Designing a minibinder against a bacterial nucleotidyltransferase family protein

The site on this bacterial nucleotidyltransferase family protein poses a mixed chemical problem. An exposed strand edge offers backbone hydrogen bonds, the helices beside it present aliphatic and aromatic side chains, and charged residues line the rim. A binder has to cover the greasy surface while satisfying the polar groups from which it displaces water.

Target sequence: MRCLEAVESLRLPGWYIAGGFLRNAVWDARHRRQPVTPLDDVDVIYFEPADLSTATERNVESGLRALLPDVPWEVRNQARMHVRNRHAPYRGCEQAIAQWPETQTCVAIRMESGGALTIIAPYGLAENWSLRVTPNPVVPYPAAVFNERVRSKRWLELWPRLRVEWAQDP

Starting binder, 82 residues: MFRAMRLNPKGSLQHFILLAIAVELYEELHERAEEMGLINELGIRDFKSKEELIDYFMGMSEEELEEKADEIEEQIERLRRR

Co-folded model of the target and the binder:
Amino acid sequence: MRCLEAVESLRLPGWYIAGGFLRNAVWDARHRRQPVTPLDDVDVIYFEPADLSTATERNVESGLRALLPDVPWEVRNQARMHVRNRHAPYRGCEQAIAQWPETQTCVAIRMESGGALTIIAPYGLAENWSLRVTPNPVVPYPAAVFNERVRSKRWLELWPRLRVEWAQDP
Amino acid sequence: MFRAMRLNPKGSLQHFILLAIAVELYEELHERAEEMGLINELGIRDFKSKEELIDYFMGMSEEELEEKADEIEEQIERLRRR
Repeated sequence: MRCLEAVESLRLPGWYIAGGFLRNAVWDARHRRQPVTPLDDVDVIYFEPADLSTATERNVESGLRALLPDVPWEVRNQARMHVRNRHAPYRGCEQAIAQWPETQTCVAIRMESGGALTIIAPYGLAENWSLRVTPNPVVPYPAAVFNERVRSKRWLELWPRLRVEWAQDP
Repeated sequence: MFRAMRLNPKGSLQHFILLAIAVELYEELHERAEEMGLINELGIRDFKSKEELIDYFMGMSEEELEEKADEIEEQIERLRRR
């Protein structure tokens, strides 16, 4: 909750905390982990086509570190990420996260003004609850990219009940 | 299959996450059972609105939501094996 409150206070346009923040919380619950896994890269995304500068992203990160210094914030304006990801321009954060490598990573949460919470999950949250780890069903990645990401993140060590569908190139 | 859920949480962030999962799983169970003609056979409740469904799960504790989500997922798996 503290991370969501901190980001809400900055009023970033179209923002979410995406990826591992929500994904890991679900996997922790399914494993009944106590204590829960530590926060790793807390991915803050927003959408501002009028200001694509990376200096703005760094300024936002500095503001967040001033509020919560122990959180590993990473801030990315999704309006500029299509070039880096070799995709067509995005129309918003919802479309952007749908392009991420694992189905289960395509999840995000925001806090609205007034305290309401919004979850978005282009492929559903049931995929996270199932403990499956699957390549994105729409955006092709080389098998090595998916497989190495799963191994290098050590997900099976953290969450041994995960069922990884290892990718194979055609 | 774009999904979104927005509401004022009554409890912790964890409660909200479990609530969202339970609602999504219930909707999947209902949809599958309806497609297979099994709603009445399985005793699956028809809520009159999504708001009523949310209120039903909102009243559960985190532990109850976890248990309910597990039960619903098992029911979905049984339907898949038919």

Nothing here is measured in the laboratory: every structure and every effect comes from computation. Mutations are always in the binder, and three-letter residue names belong to the target unless marked as the binder's.

At the start, the binder's strand pairs with Leu117 and Ile119. Its first helix lies across Phe21, Leu22, Leu125 and Trp129, and its fourth reaches Arg30 and Trp129. Each candidate is made from the incumbent, the best design so far, and compared with it.

Candidate 1. Leucine 7 goes to phenylalanine and isoleucine 21 to valine. The leucine pairs with Leu117 through the backbone, while the isoleucine, in the first helix, rests on Val26, Leu125 and Trp129. This variant is predicted to be a better binder and becomes the incumbent. Phenylalanine keeps the pairing, and valine keeps Leu125 and Trp129 but lets go of Val26. No new contact explains the gain, though a smaller side chain may let the helix settle more comfortably.

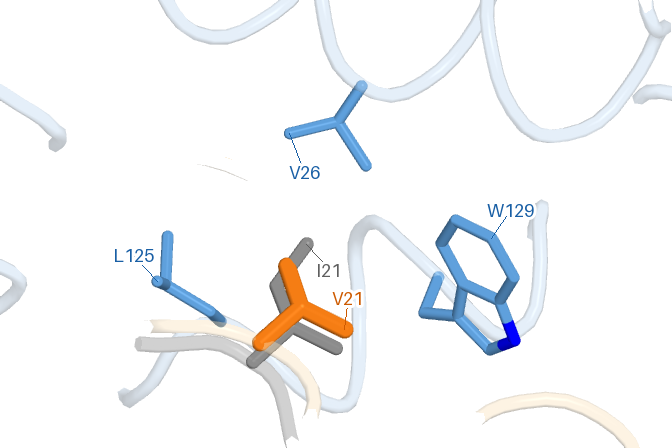
Isoleucine 21 to valine near Val26, Leu125 and Trp129, with the old side chain gray, the new one orange and target residues blue. In every panel, a dashed line is a polar contact in that particular model; the text goes by what most predictions agree on, which may be fewer bonds.

Candidate 2. The mutations are alanine 4 to valine, methionine 5 to tyrosine, glutamate 24 to serine and glutamate 66 to phenylalanine. In the strand, the alanine grazes Ile119 and Ile120, and the methionine pairs with Ile119. Glutamate 24 lies against Gly124 and hydrogen-bonds to the backbone of Leu125 and Ala126; glutamate 66 forms a salt bridge with Arg32. The modelled hold tightens, and all four are kept. Valine remains peripheral, tyrosine adds packing against Ile119 and Leu125, and serine retains the Leu125 bond. Phenylalanine lies against Arg30, Arg32 and Trp129, while the binder's Glu63 takes over the salt bridge. The two rings plausibly bury more surface, but no mutation is isolated.

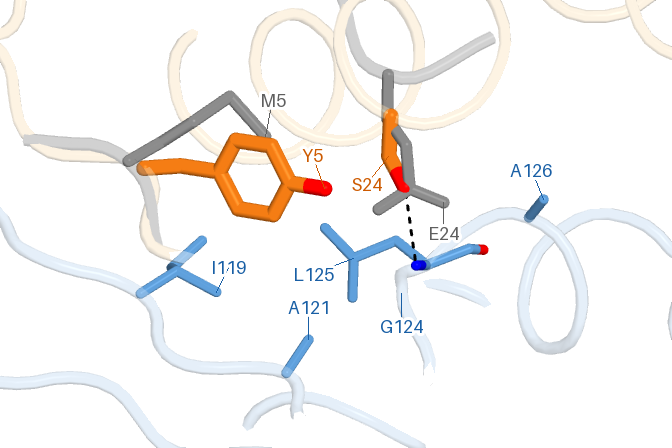
Methionine 5 to tyrosine and glutamate 24 to serine, with Ile119, Gly124, Leu125 and Ala126.

Candidate 3. Methionine 1, which brushes Pro122, goes to arginine, and phenylalanine 7, paired with Leu117, to methionine. Predicted affinity is about the same, so the incumbent stays. Both contacts persist. Position 7 bonds through its main chain, which may be why the ring can be exchanged.

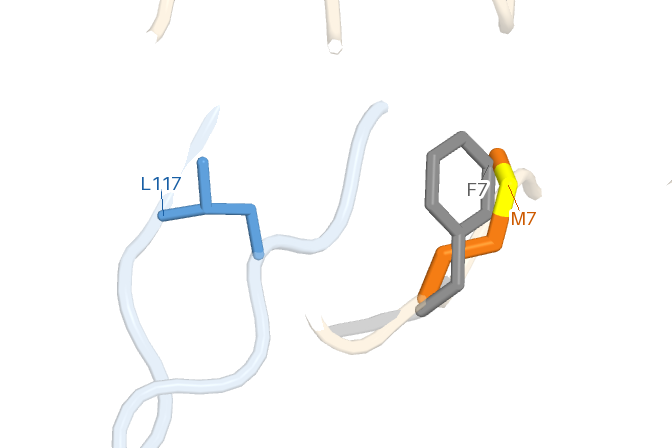
Phenylalanine 7 to methionine beside Leu117.

Candidate 4. This one changes arginine 3 to tyrosine, phenylalanine 7 to histidine, proline 9 to lysine and leucine 25 to proline. The first two make backbone bonds to Ala121 and Leu117, respectively; the proline touches Leu117, and the leucine covers Ala126 and Trp129. The binder is expected to stick less tightly, and the set is dropped. Both backbone bonds vanish, lysine finds no steady partner, and the new proline reaches only Ala126. The strand appears to be peeling away, and a proline within the first helix may add strain.

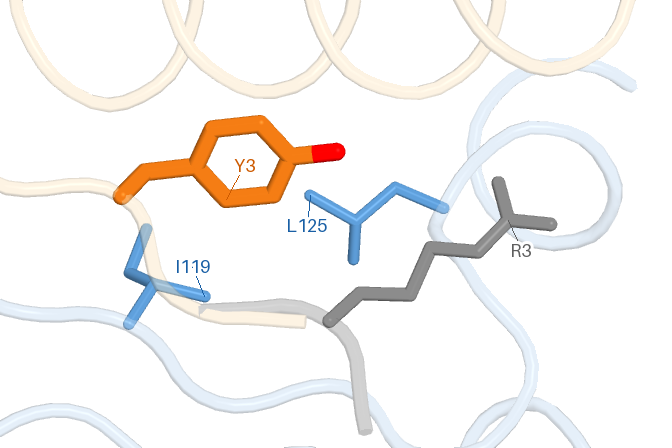
Arginine 3 to tyrosine near Ile119 and Leu125, with the old binder laid onto the new pose.

Candidate 5. Serine 24, bonded to the Leu125 backbone, returns to glutamate, and glutamate 63, the partner of Arg32, goes to alanine. Computed binding is far weaker, and neither is kept. Glutamate 24 regains its earlier contacts, but the salt bridge at 63 disappears, as does the hydrogen bond from the binder's Asp70 to Trp129. Either mutation could be responsible; partly burying a carboxylate at 24 may cost more than its contacts repay.

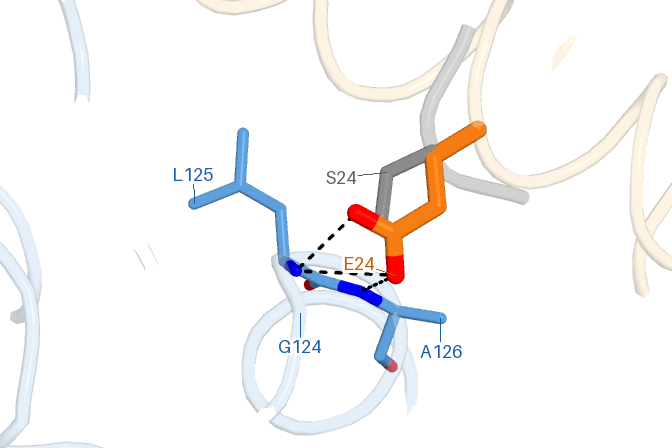
Serine 24 to glutamate against Gly124, Leu125 and Ala126.

Candidate 6. The mutations are tyrosine 5 to serine, arginine 6 to lysine, leucine 13 to arginine and aspartate 70 to alanine. The tyrosine covers Ile119 and Leu125, the arginine engages Glu112 and Thr118, the leucine nestles against Met1, Leu4 and Phe21, and the aspartate bonds to Arg30 and Trp129. Predicted binding worsens, so the incumbent stands. Serine keeps only the backbone pairing, lysine moves to Ala116, arginine 13 leaves the hydrophobic patch, and alanine merely grazes Trp129. Lost packing and lost salt bridges could both contribute.

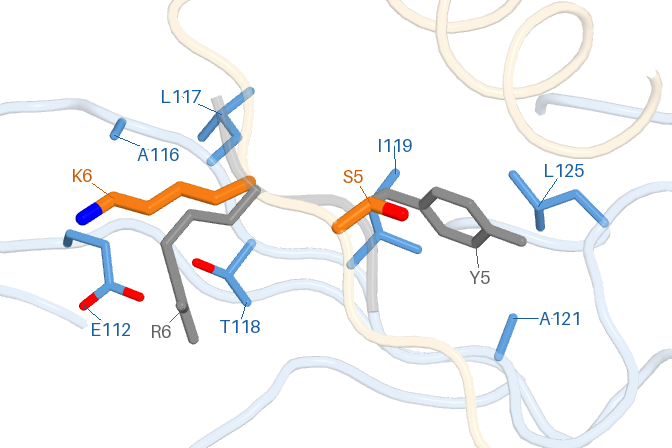
Tyrosine 5 to serine and arginine 6 to lysine, with Glu112, Ala116, Thr118, Ile119 and Leu125.

Candidate 7. Asparagine 8, a loop residue on Ala116, goes to tyrosine. In the fourth helix, phenylalanine 66 goes to methionine, alanine 69 to leucine and glutamate 73 to tyrosine; all three old residues touch Trp129. The variant is modelled as roughly the incumbent's equal and does not replace it. The tyrosines add Gly115 and Ser130, leucine stays on Trp129, and methionine shifts to Ala29 and Arg32. The salt bridge from the binder's Glu63 also goes, suggesting that it is not indispensable.

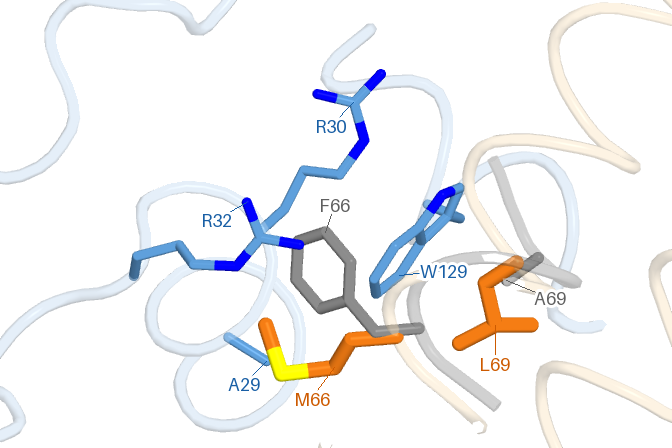
Phenylalanine 66 to methionine and alanine 69 to leucine, with Ala29, Arg30, Arg32 and Trp129.

Candidate 8. Arginine 3, which bonds to Ala121 through the backbone and touches Gly124, goes to glycine, and asparagine 8, on Ala116, to glutamine. The predicted grip is tighter, making this the incumbent. Glycine preserves the backbone bond, and the longer glutamine reaches the Gly114 backbone while staying on Ala116. Added flexibility at 3 or added reach at 8 might help, but their effects cannot be separated.

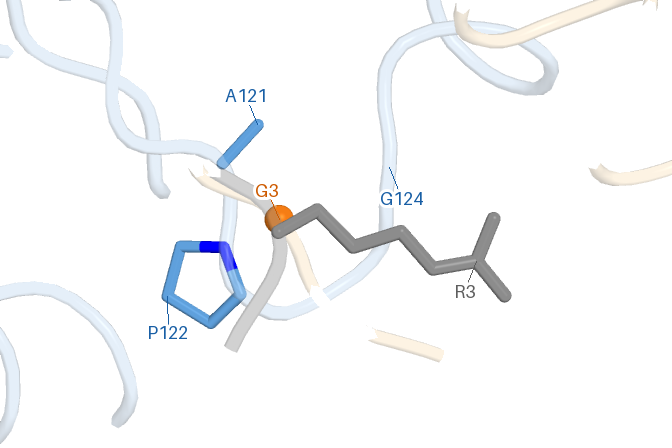
Arginine 3 to glycine beside Ala121, Pro122 and Gly124.

Candidate 9. Glutamine 8, touching Gly114 and Ala116, goes to lysine. With it come leucine 19 to valine, glycine 59 to alanine and glutamine 75 to alanine, at positions with no steady target contact. Computed affinity is essentially retained, and the incumbent stays. Lysine keeps Ala116 but loses the Gly114 bond, and the other three remain off the interface. That bond therefore seems a doubtful explanation for the previous gain.

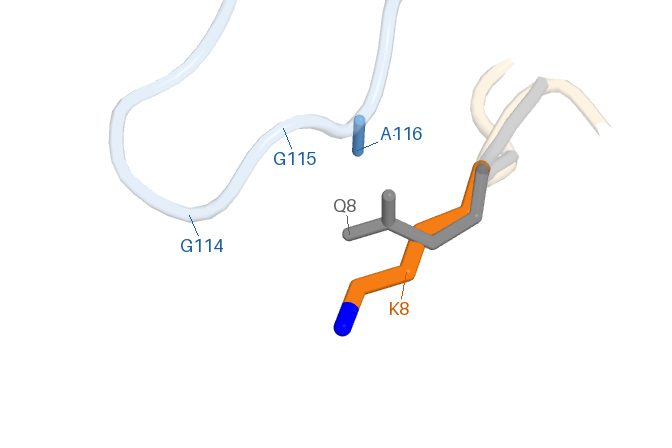
Glutamine 8 to lysine beside Gly114, Gly115 and Ala116.

Candidate 10. The mutations are tyrosine 5 to arginine, serine 24 to alanine, leucine 25 to methionine and glutamate 63 to methionine. The tyrosine and serine both meet Leu125, the leucine covers Ala126 and Trp129, and the glutamate pairs with Arg32. The design is predicted to stick far less tightly and is set aside. Methionine 25 preserves its contacts, but arginine loses the ring's packing, alanine loses the hydrogen bond, and the salt bridge goes. The binder's Leu13 also slips off Leu4 and Phe21. Weakening two contacts around Leu125 may let the binder shift.

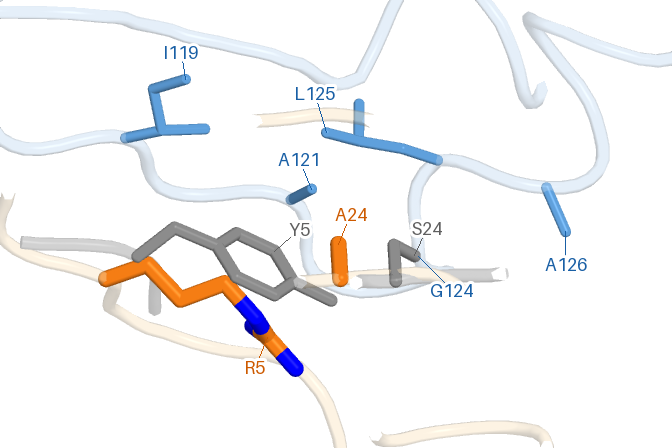
Tyrosine 5 to arginine and serine 24 to alanine, with Ile119, Gly124, Leu125 and Ala126.

Candidate 11. Here arginine 6 goes to serine, phenylalanine 66 to glutamate, alanine 69 to tryptophan and glutamate 77 to threonine. The arginine engages Glu112 and Thr118, the phenylalanine spans Arg30, Arg32 and Trp129, the alanine touches Trp129, and the glutamate skims Arg132 and Arg163. Binding is computed to be weaker, and none is kept. Serine holds Thr118 but loses Glu112, glutamate 66 scarcely meets Arg32, tryptophan stays on Trp129, and threonine makes no steady contact. The lost salt bridge and lost ring at 66 are the likeliest costs.

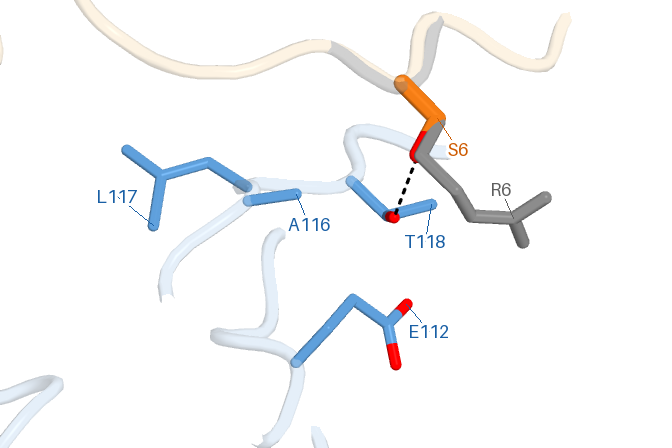
Arginine 6 to serine, with Glu112, Ala116, Leu117 and Thr118.

Candidate 12. Glutamate 63, paired with Arg32, goes to tyrosine, and phenylalanine 66, against Arg30, Arg32 and Trp129, to tryptophan. Predicted binding holds about level, leaving the incumbent in place. Tyrosine finds no steady partner, but the binder's Glu67 picks up Arg32. Tryptophan keeps the packing and hydrogen-bonds to the Ala29 backbone. This rim seems able to trade one set of partners for another.

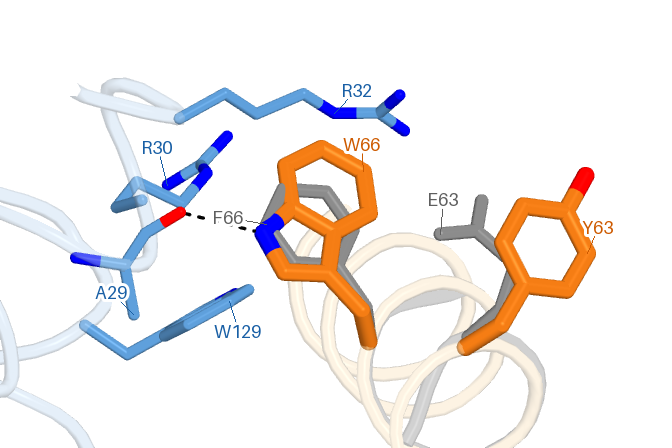
Phenylalanine 66 to tryptophan and glutamate 63 to tyrosine, with Ala29, Arg30, Arg32 and Trp129.

Candidate 13. Methionine 1, now without a steady contact, goes to serine, and glutamate 73, on Trp129 and Ser130, to histidine. This is predicted to be a better binder, and it becomes the incumbent. Serine stays free, histidine keeps the same neighbours, and the binder's Phe2 now meets Tyr123. An imidazole may suit the indole of Trp129 better than a carboxylate does, although the change at the terminus could matter too.

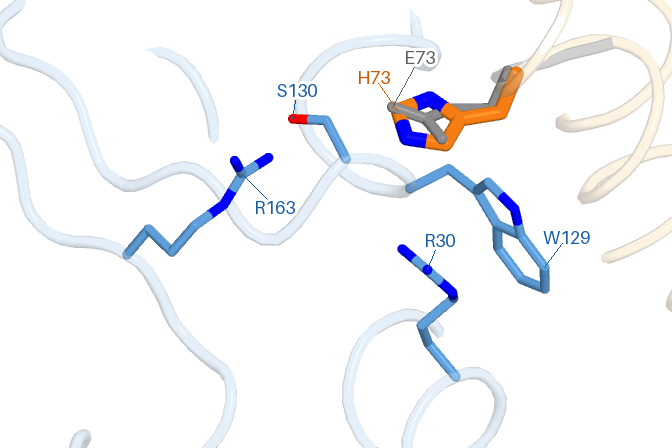
Glutamate 73 to histidine, with Arg30, Trp129, Ser130 and Arg163.

Candidate 14. The mutations are phenylalanine 7 to glutamate, leucine 18 to tryptophan, alanine 20 to leucine and leucine 25 to isoleucine. The phenylalanine pairs with Leu117, both leucines touch Trp129, and the alanine grazes Ile119 and Leu125. The modelled hold is far looser, and the set is discarded. Glutamate keeps the pairing, tryptophan turns to Ala29, and isoleucine trades Ala126 for Leu125. Leucine 20 reaches Leu117 and Ile119, while the binder's Tyr5 loses its packing, suggesting that the added bulk displaces it.

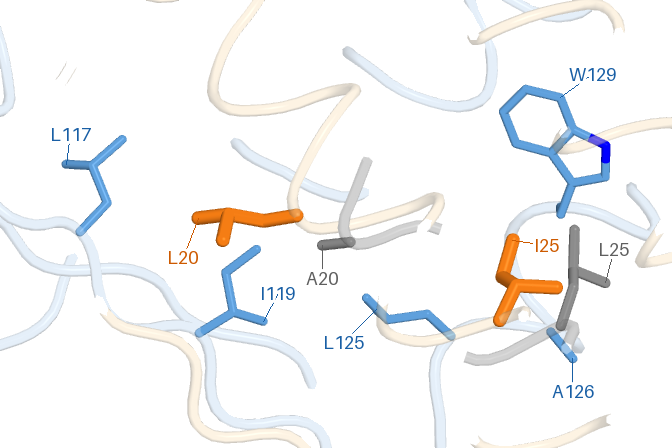
Leucine 25 to isoleucine and alanine 20 to leucine, with Leu117, Ile119, Leu125, Ala126 and Trp129.

Candidate 15. Phenylalanine 7, paired with Leu117, returns to leucine, and valine 21, on Leu125 and Trp129, to isoleucine. Predicted affinity falls sharply, so the incumbent stands. The pairing survives and isoleucine regains Val26, though the binder's Phe2 leaves Tyr123. These contacts hardly explain so large a loss. Since methionine was tolerated at 7, crowding at 21 is a reasonable but unproven suspect.

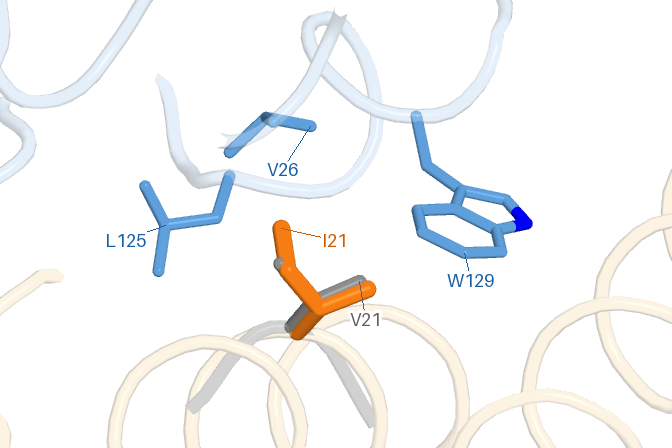
Valine 21 to isoleucine among Val26, Leu125 and Trp129.

Candidate 16. Valine 21, on Leu125 and Trp129, goes to proline, and histidine 73, on Trp129 and Ser130, to tyrosine. The binder is expected to stick much less tightly, and neither is kept. Proline exchanges Leu125 for Val26, and the binder's Leu13 loses Leu4. Tyrosine keeps its neighbours and adds a hydrogen bond to Arg163. Because candidate 7 tolerated that tyrosine, distortion of the first helix by proline is the likelier cause.

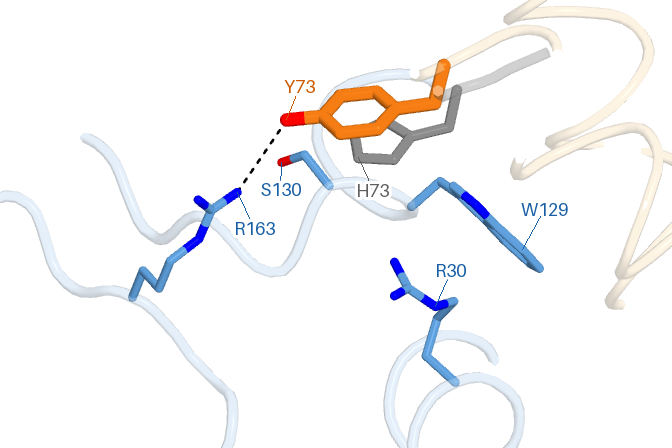
Histidine 73 to tyrosine, with Arg30, Trp129, Ser130 and Arg163.

The best design overall is candidate 13, which also carries the mutations of candidates 1, 2 and 8. It is predicted to bind far better than the starting design, with a confidently modelled interface.

Final binder: SFGVYRFQPKGSLQHFILLAVAVSLYEELHERAEEMGLINELGIRDFKSKEELIDYFMGMSEEELFEKADEIHEQIERLRRR

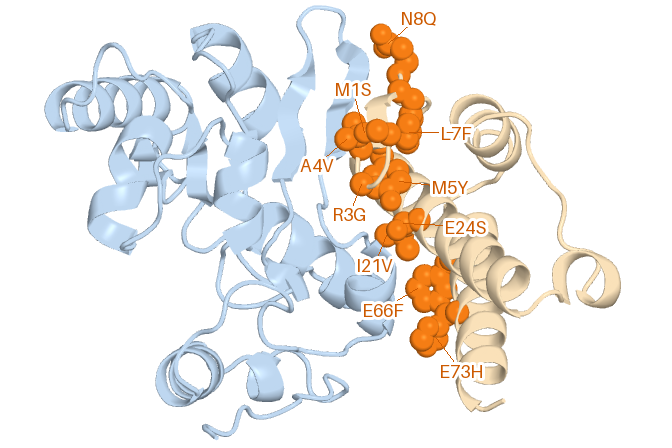
The final complex, with the target pale blue, the binder pale orange and side chains that differ from the start as orange spheres.

The predictions favor a binder whose backbone at positions 3, 5 and 7 pairs with Ala121, Ile119 and Leu117. They favor an aromatic ring at 5 over Ile119 and Leu125, and arginine at 6 to reach Glu112 and Thr118. In the first helix, hydrophobic residues at 13, 16, 17, 18 and 25 cover the surface from Phe21 to Trp129, with compact valine at 21 and a small hydrogen-bonding serine at 24. The fourth helix does best with a large, uncharged residue at 66 and histidine at 73 beside Trp129, and with aspartate at 70 facing Arg30. Positions 1 and 8 appear more forgiving.

Because the mutations arrive in groups, these preferences remain inferences. The predictions argue against proline in the first helix, extra bulk at 18, 20 or 21, and charge at 5, 13, 24 or 66. Above all, they favor a close fit around Leu125 and Trp129 that leaves the strand pairing intact.